# Mutating a nanobody against HypC

The starting design was a 121-residue nanobody that sat against the bacterial hydrogenase maturation factor HypC using CDR2, CDR3 and part of its framework. All structures here were modeled, and the binding outcomes are predictions drawn from them, not measurements.

Target sequence: MCLGIPGQIVAITDAGRMMALADVSGVKRAVNVACVAEGPLEDLLGHWALIHVGFAMSLIDEAEAARTLEALRDLGEAQETLAQMAEGAAALEGRG

Starting nanobody: QGQLVESGGGLVQPGGSLRLSCADAGDTFSRNSIAWYRQAPGKERELVARISPGGRAYYADFVKGRFTISRDNAKSTLYLQMNSLKPEDTAMYYCARHEITSGGGRLRTYWGQGTRVTVSA

Folding the sequences together gives this model.
């Protein structure tokens, strides 16, 4: 399981500090883009990146982003199912 | 080198329309994001719109629904339909192809020479 989460870069917030805003499944998050920037930061707008701990670790294309998001969604559904089974068997760990 | 060729620029009155085209002679058009940028005299180059290989578009805030980006993968051609043009839209418009490096996940951009758009009475 990759720890990076796909996010689309939607704004450059502080060029001097190499900071941007990424849309991660509808939630805007601040990200540092130093690892993926090569030219003007505005060139990153609209592109997808794998985001880990506030950093854009790598750019990914649109198809790769879609596949990754689908895989993460499927994993989340599986984890919810396992949590529901654990609730029925033992405890309140799956609290909402 | 010069594989991207823009056309369709010109002089137009405020409120008018223009359609820009960008022909890409390279073999990688259909696999890459392609974008329009602009640069007005004395200003920094800025993104206007980008369209993914699958057709998903991203627009700069200043566009506000006035421009539409599209692509024809069979003809390896990018378009920008510009409506409700304003004097502030006066700039050189550049086509750009964005490629993500396989080893580093970084962006490499290839540029056209530009086409001039002038919006004035």
């Amino acid at each position: 399981m990759c720890l990076g989460i796909p996010g689309q870069i939607v704004a450059i917030t502080d060029a001097g500090r190499m900071m941007a805003l990424a849309d991660v499944s509808g939630v805007k998050r601040a990200v540092n883009v130093a690892c993926v920037a090569e030219g003007p930061l505005e060139d990153l707008l609209g592109h997808w990146a794998l985001i880990h701990v506030g950093f854009a670790m790598s750019l990914i294309d649109e198809a790769e982003a879609a596949r990754t998001l689908e895989a993460l969604r499927d994993l989340g559904e599986a984890q919810e199912t396992l949590a529901q089974m654990a609730e029925g068997a033992a405890a309140l760990e799956g609290r909402g | 080198q010069g594989q991207l060729v823009e056309s369709g620029g010109g002089l137009v009155q405020p409120g008018g329309s223009l359609r820009l085209s960008c022909a890409d002679a390279g073999d990688t058009f259909s696999r890459n994001s392609i974008a329009w940028y602009r640069q007005a005299p004395g200003k920094e180059r800025e993104l206007v719109a980008r369209i993914s290989p699958g057709g998903r578009a991203y627009y700069a805030d200043f566009v506000k629904g006035r421009f539409t980006i599209s692509r024809d993968n069979a003809k390896s051609t990018l378009y920008l339909q510009m409506n409700s043009l304003k004097p502030e839209d006066t700039a050189m418009y550049y086509c750009a192809r964005h490629e993500i490096t396989s080893g580093g996940g970084r962006l490499r951009t290839y540029w056209g020479q530009g086409t001039r758009v002038t919006v004035s009475a």

Numbering runs sequentially along each chain, without an antibody scheme. In CDR2, Arg50 hydrogen-bonded to the backbone of target Asp43 and Leu45, Ser52 bonded to target Glu62, and Tyr58 lay over target Leu45 and Gly46. In CDR3, Ile100 covered target Leu59 to Asp61, Gly105 paired backbones with target Leu59, and Arg106 formed a salt bridge with target Glu38. Binder His98 and Leu107 met target His47, while framework Tyr37 bonded to target Asp43.

## Ser33 to Gln, Pro53 to Tyr

This mutant showed diminished predicted binding relative to the start, which remained the current lead. Binder Ser33 and Pro53 had only grazed target His47 and Glu62, respectively. Larger side chains may have crowded the interface, but no reliable pose emerged to check that.

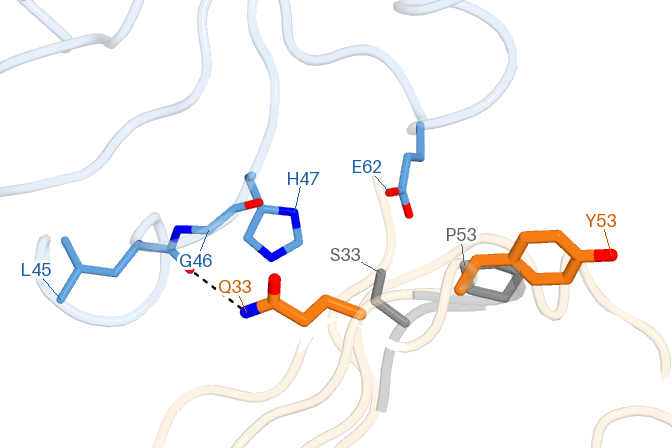
Ser33 to Gln and Pro53 to Tyr (old side chains gray, new orange), with target His47 and Glu62 in blue. Throughout, dashed lines are the polar contacts of just the one model drawn; only those that persist from model to model count as bonds in the text.

## Arg50 to His, Tyr58 to Phe, His98 to Gln, Gly105 to Arg

In this binder, these mutations boosted predicted binding, and all four entered the current lead. His50 gave up arginine's backbone bonds and rested on target Gly46 and His47. Phe58, lacking the hydroxyl, packed against target Val10 where tyrosine had hydrogen-bonded. Gln98's amide bonded to target His47 and the Asp43 backbone, although binder Tyr37 lost its Asp43 bond.

Arg105 made little contact, and the pairing with target Leu59 shifted to binder Gly104. No single mutation could be credited.

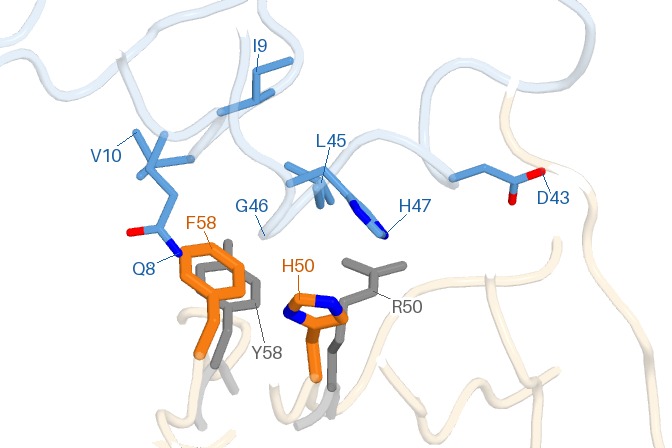
Arg50 to His and Tyr58 to Phe, with target Val10, Gly46 and His47.

## Arg56 to Gln, Ile100 to Met, Gly104 to Val, Arg105 to Tyr

Given these mutations, modeled binding dropped below the current lead. Gln56 and Met100 kept their predecessors' packing, and Tyr105 found target Ser58 and Leu59. Val104, however, lost the backbone bond to target Leu59, perhaps because branching so near the main chain disturbed the loop.

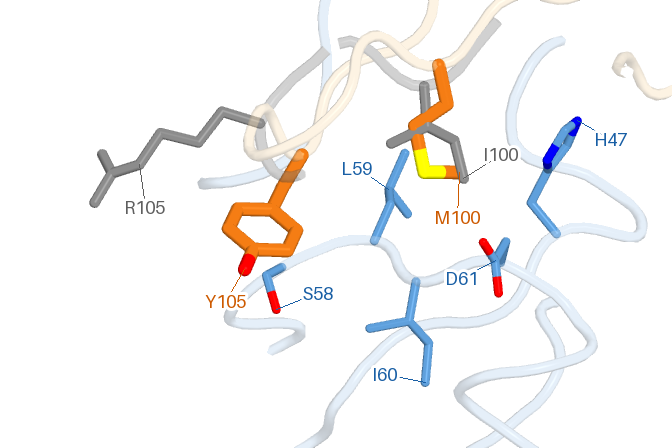
Ile100 to Met and Arg105 to Tyr, with target Ser58, Leu59 and Ile60.

## His50 to Ile, Phe58 to Ile, Gly103 to Asp, Gly104 to Ile

My read on this set was a large loss in predicted affinity. Its pose was too uncertain to interpret. Plausible liabilities included removing both rings from around target Gly46, adding negative charge near an acidic surface, and putting a branched residue at binder position 104.

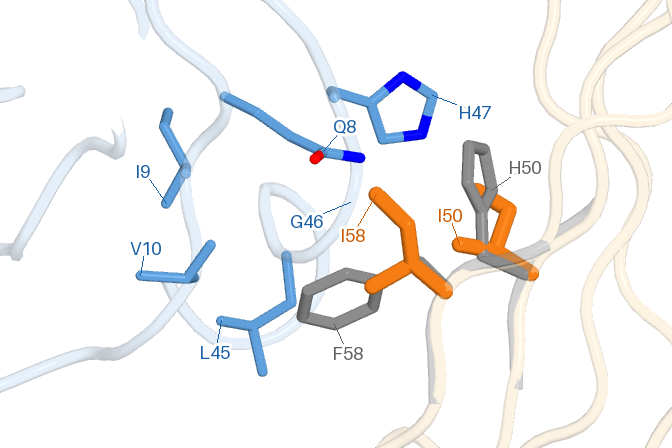
Phe58 to Ile and His50 to Ile overlaid on the current lead's pose, with target Val10 and Gly46.

## Arg106 to Gly, Leu107 to Val

This variant gave a predicted affinity gain and became the current lead. Gly106 surrendered the salt bridge to target Glu38, but neighboring binder Arg105 now packed on that residue and paired with its backbone. The shorter Val107 kept target Asp43 and His47 while releasing Leu44 and Leu59. Binder Tyr37 regained its bond to target Asp43 as Gln98 lost its own. Together, the smaller residues may have let CDR3 settle more comfortably.

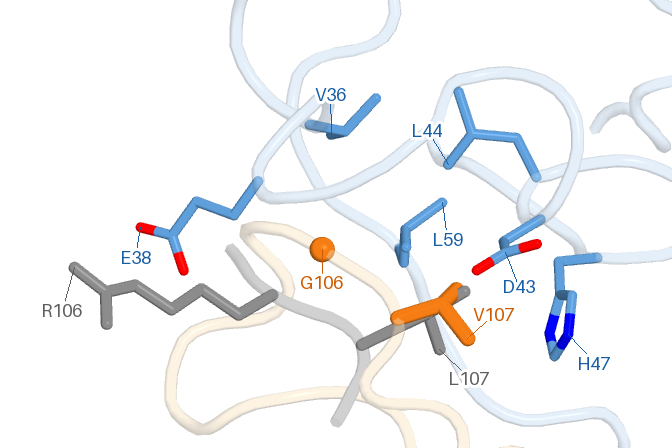
Leu107 to Val and Arg106 to Gly, with target Glu38, Asp43 and His47.

## Ser33 to Gln, Thr101 to Leu, Gly103 to Lys, Gly104 to Val

When it came to this design, predicted binding got much worse, and no dependable pose formed. Of the replaced residues, only Gly104 had made a firm contact, with the target Leu59 backbone. That made valine a suspect again, though Gln33 had also appeared in an earlier loss.

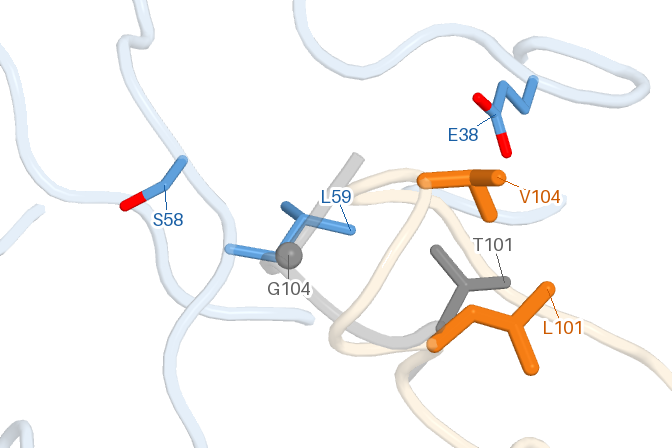
Gly104 to Val and Thr101 to Leu overlaid on the current lead's pose, with target Glu38 and Leu59.

## His50 to Leu, Phe58 to Asn

The double mutant's computed binding was diminished. Leu50 still touched target Gly46, but the small, polar Asn58 let go of the patch formed by target Val10, Leu45 and Gly46, which probably preferred a nonpolar cover. Framework Leu47 also lost a bond to target Glu42.

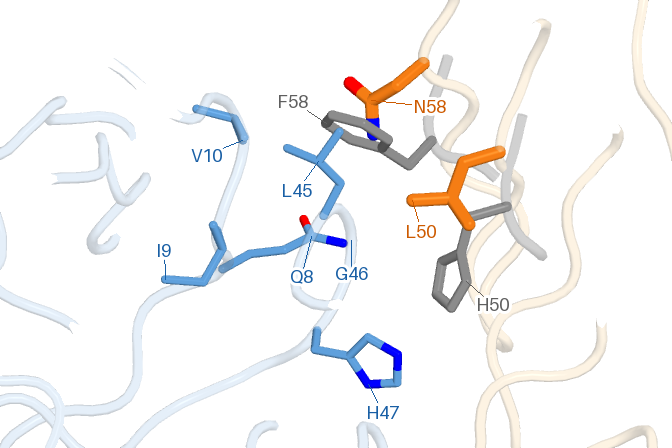
Phe58 to Asn and His50 to Leu, with target Val10, Leu45 and Gly46.

## Ile34 to Met, Gly104 to Arg

Here the pair boosted predicted binding, and both joined the current lead. Arg104 preserved the backbone pairing with target Leu59, bonded further to that backbone, and formed a salt bridge with target Glu64. Glycine was therefore not essential, and a long cationic side chain seemed to suit this acidic edge.

Met34 made no lasting target contact, though an indirect contribution remained possible. Elsewhere, binder Tyr37 switched from target Asp43 to the Glu42 backbone, and Phe58 slipped off target Leu45.

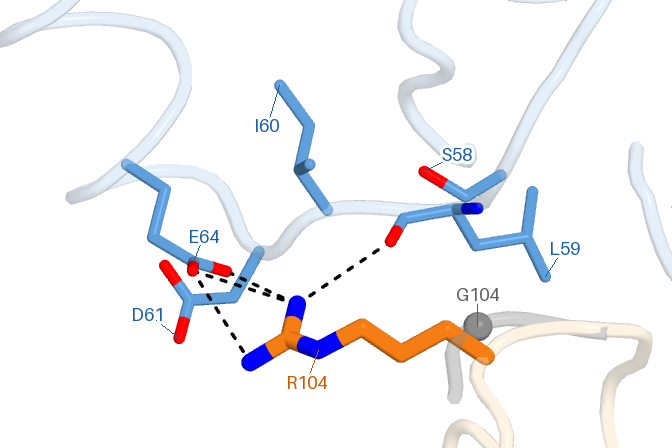
Gly104 to Arg, with target Leu59 and Glu64.

## Arg56 to Leu, Arg105 to Tyr

With both arginines replaced, predicted binding dropped sharply. Leu56 still lay against target Glu62 but could not form the salt bridge. Arg105 had by now been bonding to the backbone of target Ala37, Glu38 and Met57, whereas Tyr105 merely brushed the surface. Losing that network probably mattered most.

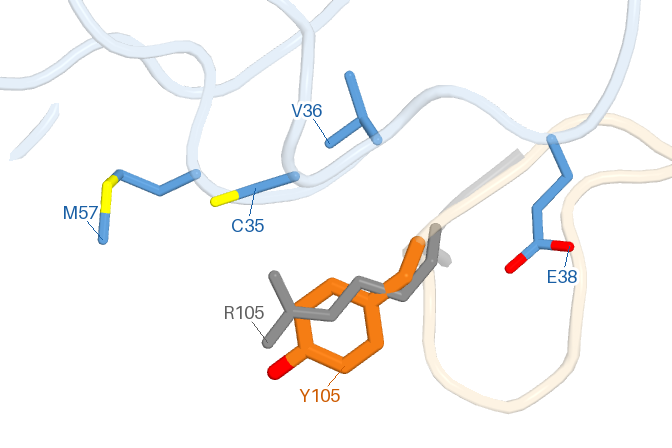
Arg105 to Tyr, with target Val36, Glu38 and Met57.

## Phe58 to Asn, Arg105 to His

I read this one as a large loss in expected affinity. His105 retained the pairing with target Ala37 and Glu38 and exchanged the Met57 bond for one to Cys35. Asn58 abandoned phenylalanine's packing and scarcely reached target Gln8. Keeping the backbone pairing was apparently not enough.

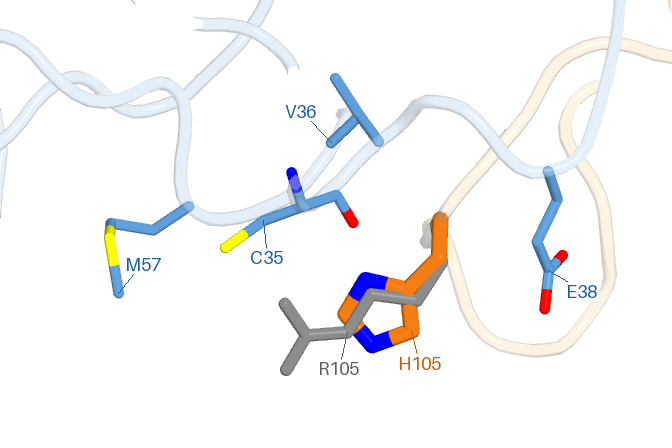
Arg105 to His, with target Cys35, Glu38 and Met57.

## Phe58 to Leu, Gly106 to Asn

This variant led to a predicted affinity loss. Leu58 stayed on target Val10, and Asn106 added bonds to the backbone of target Glu38 and Gly39. Those may have come at a price: binder Arg105 lost its pairing with target Glu38, and binder Ser52 and Arg56 stopped packing against target Glu62.

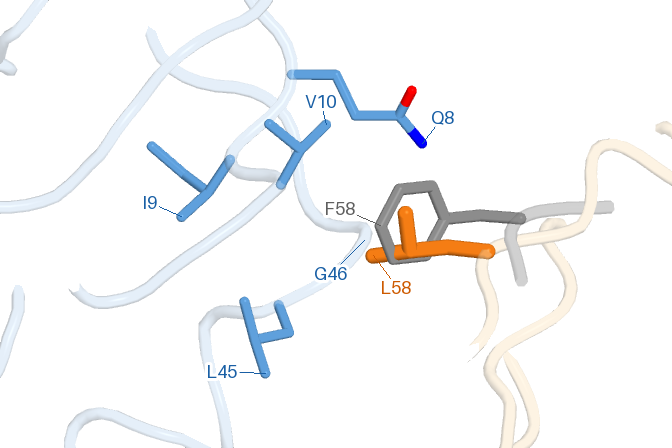
Phe58 to Leu, with target Val10 and Leu45.

## Arg56 to Lys, Phe58 to Leu, Gln98 to Arg, Val107 to Thr

As for these mutations, modeled binding got far worse. Arg98 gained a salt bridge to target Asp43 but lacked glutamine's hydrogen bond to His47. Lys56 lost target Glu62 despite keeping its charge, Leu58 left target Gln8, and the more polar Thr107 left target Asp43. The new ion pair evidently did not compensate.

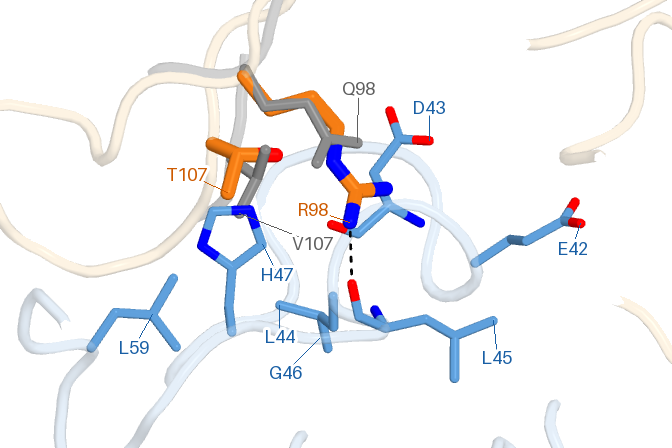
Gln98 to Arg and Val107 to Thr, with target Asp43 and His47.

## Arg56 to Ser, Phe58 to Leu

In this mutant, predicted binding was roughly preserved, and the current lead stayed. Ser56 replaced the salt bridge to target Glu62 with a hydrogen bond, while Leu58 held only target Val10. Binder His50 gained bonds to the backbone of target Leu45 and Gly46, possibly making up the difference. Neither Arg56 nor Phe58 looked indispensable.

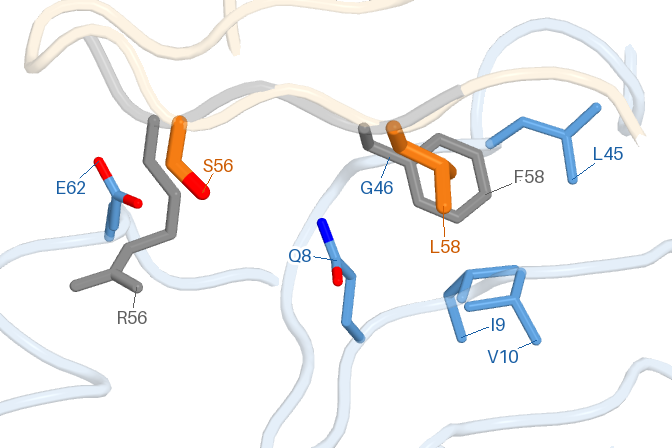
Phe58 to Leu and Arg56 to Ser, with target Val10 and Glu62.

## Arg104 to Gly, Arg105 to Pro, Gly106 to Arg, Val107 to Ile

Rewriting this stretch greatly reduced predicted binding. Gly104 still paired with target Leu59 but lost the Glu64 salt bridge. Pro105, which has no backbone NH to donate, lost all of arginine's hydrogen bonds and leaned on target Val36. Arg106 hardly engaged, and Ile107 traded target Asp43 for Leu59.

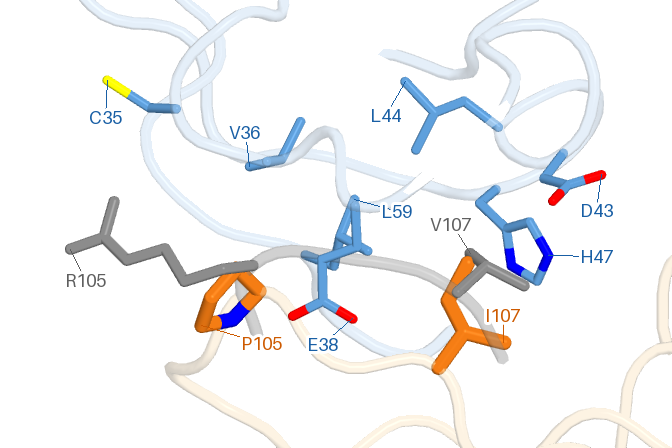
Val107 to Ile and Arg105 to Pro, with target Val36, Asp43 and Leu59.

## His50 to Arg, Gln98 to Leu, Arg104 to Gly, Val107 to Leu

Computed binding, given this combination, fell steeply. Arg50 formed a salt bridge with target Asp43, and Leu107 packed more broadly. However, Leu98 could not hydrogen-bond to target His47, and Gly104 could not reach target Glu64. Those losses may have outweighed the added contacts.

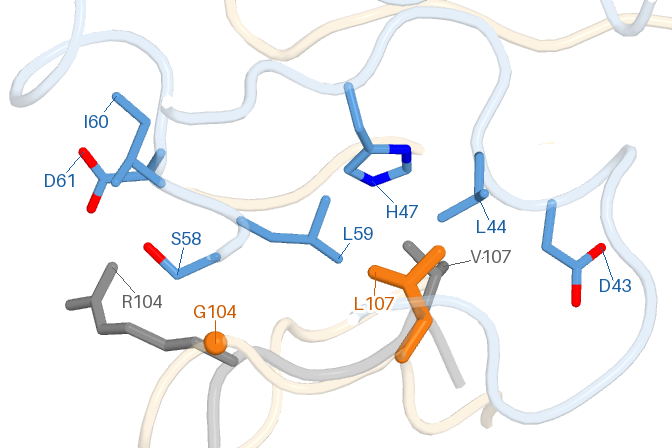
Val107 to Leu and Arg104 to Gly, with target Leu44, His47 and Leu59.

## Phe58 to Asn, Arg105 to Tyr

My reading here was a large drop in predicted affinity. The nanobody could not be placed with confidence, so its new contacts were unknown. Each mutation had shed contacts in an earlier losing design, Asn58 around target Val10 and Tyr105 around target Glu38.

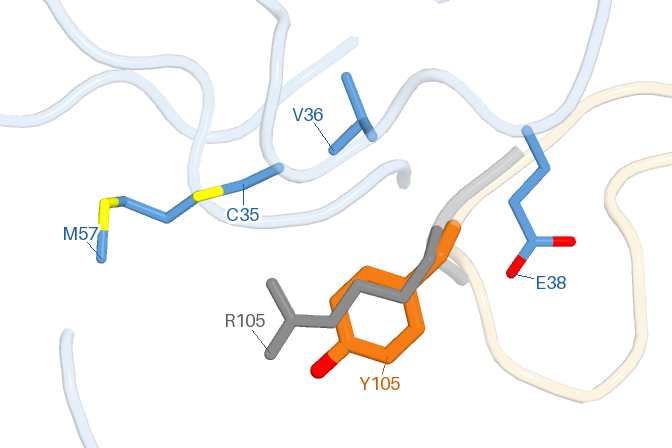
Arg105 to Tyr, with target Cys35, Val36 and Glu38.

## Arg105 to Phe, Val107 to Ile

This variant produced a large predicted loss. Phe105 rested on target Glu38 without any of arginine's hydrogen bonds, and Ile107 again moved from target Asp43 to Leu59. Nonpolar bulk seemed a poor substitute for the polar network.

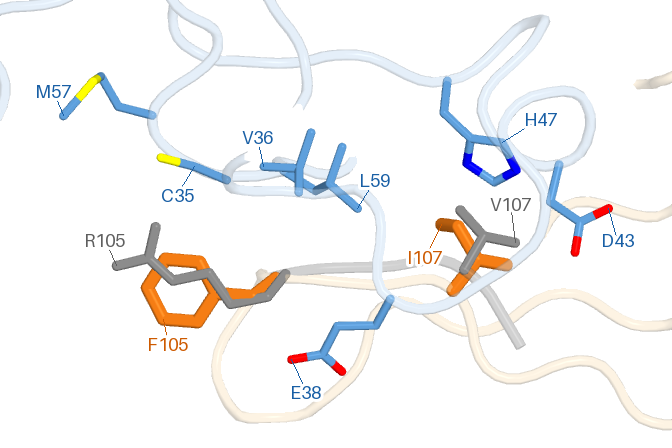
Arg105 to Phe and Val107 to Ile, with target Glu38, Asp43 and Leu59.

## His50 to Ile, Ile100 to Met

With this pair, expected binding got much worse. Local contacts explained little: Ile50 shifted from target Gly46 to His47, and Met100 kept isoleucine's partners. Farther away, binder Arg105 lost its pairing with target Ala37 and Glu38, suggesting that CDR3 had been displaced.

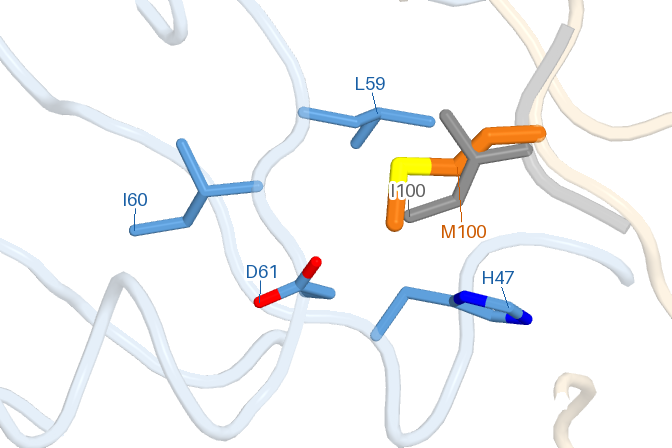
Ile100 to Met, with target Leu59, Ile60 and Asp61.

## Arg105 to Met, Thr109 to Tyr

This mutant's predicted binding was greatly diminished, with no trustworthy pose. Methionine removed the charge from binder Arg105, and tyrosine replaced a compact threonine that had hydrogen-bonded to target Asp43. Either could have been responsible.

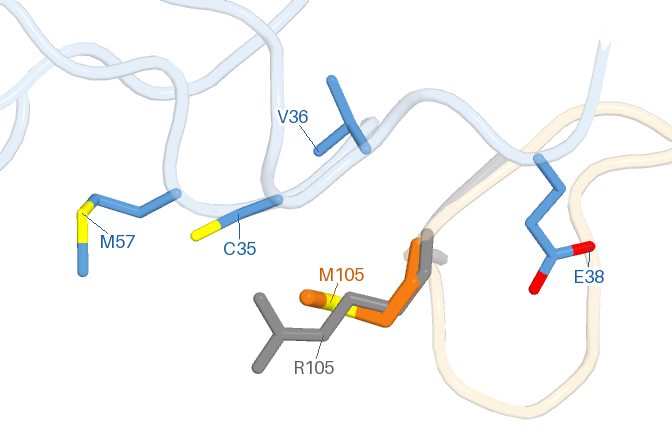
Arg105 to Met, with target Glu38 and Met57.

## The overall best design

The best design arose from Ile34 to Met and Gly104 to Arg. It also carried Arg50 to His, Tyr58 to Phe, His98 to Gln, Gly105 to Arg, Arg106 to Gly and Leu107 to Val. Its predicted binding was far better than the start's, and its interface was modeled confidently.

Final sequence: QGQLVESGGGLVQPGGSLRLSCADAGDTFSRNSMAWYRQAPGKERELVAHISPGGRAFYADFVKGRFTISRDNAKSTLYLQMNSLKPEDTAMYYCARQEITSGRRGVRTYWGQGTRVTVSA

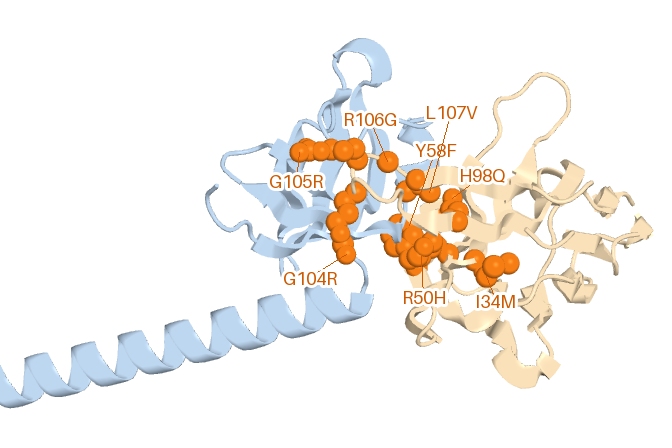
The final complex, with HypC pale blue, the nanobody pale orange and mutated side chains as orange spheres.

## What HypC wanted from a binder

The predictions favored a CDR3 that paired with exposed target backbone and brought positive charge to an acidic surface: Arg104 at target Leu59 and Glu64, and Arg105 at target Ala37, Glu38 and Met57. Small residues, Gly106 and Val107, followed them. Polar Gln98 and Thr109 served target His47 and Asp43, while nonpolar Ile100 covered target Leu59 to Asp61.

In CDR2, they favored His50 against target Gly46, a hydrophobic residue at 58 over target Val10, and polar or cationic partners for target Glu62 at 52 and 56.

The binder changes to avoid were valine or isoleucine at 104, asparagine at 58, and replacement of Arg105 or His50. Each appeared only alongside other mutations, so these were trends, but the predictions repeatedly disfavored designs that gained local contacts while loosening CDR3's backbone pairing.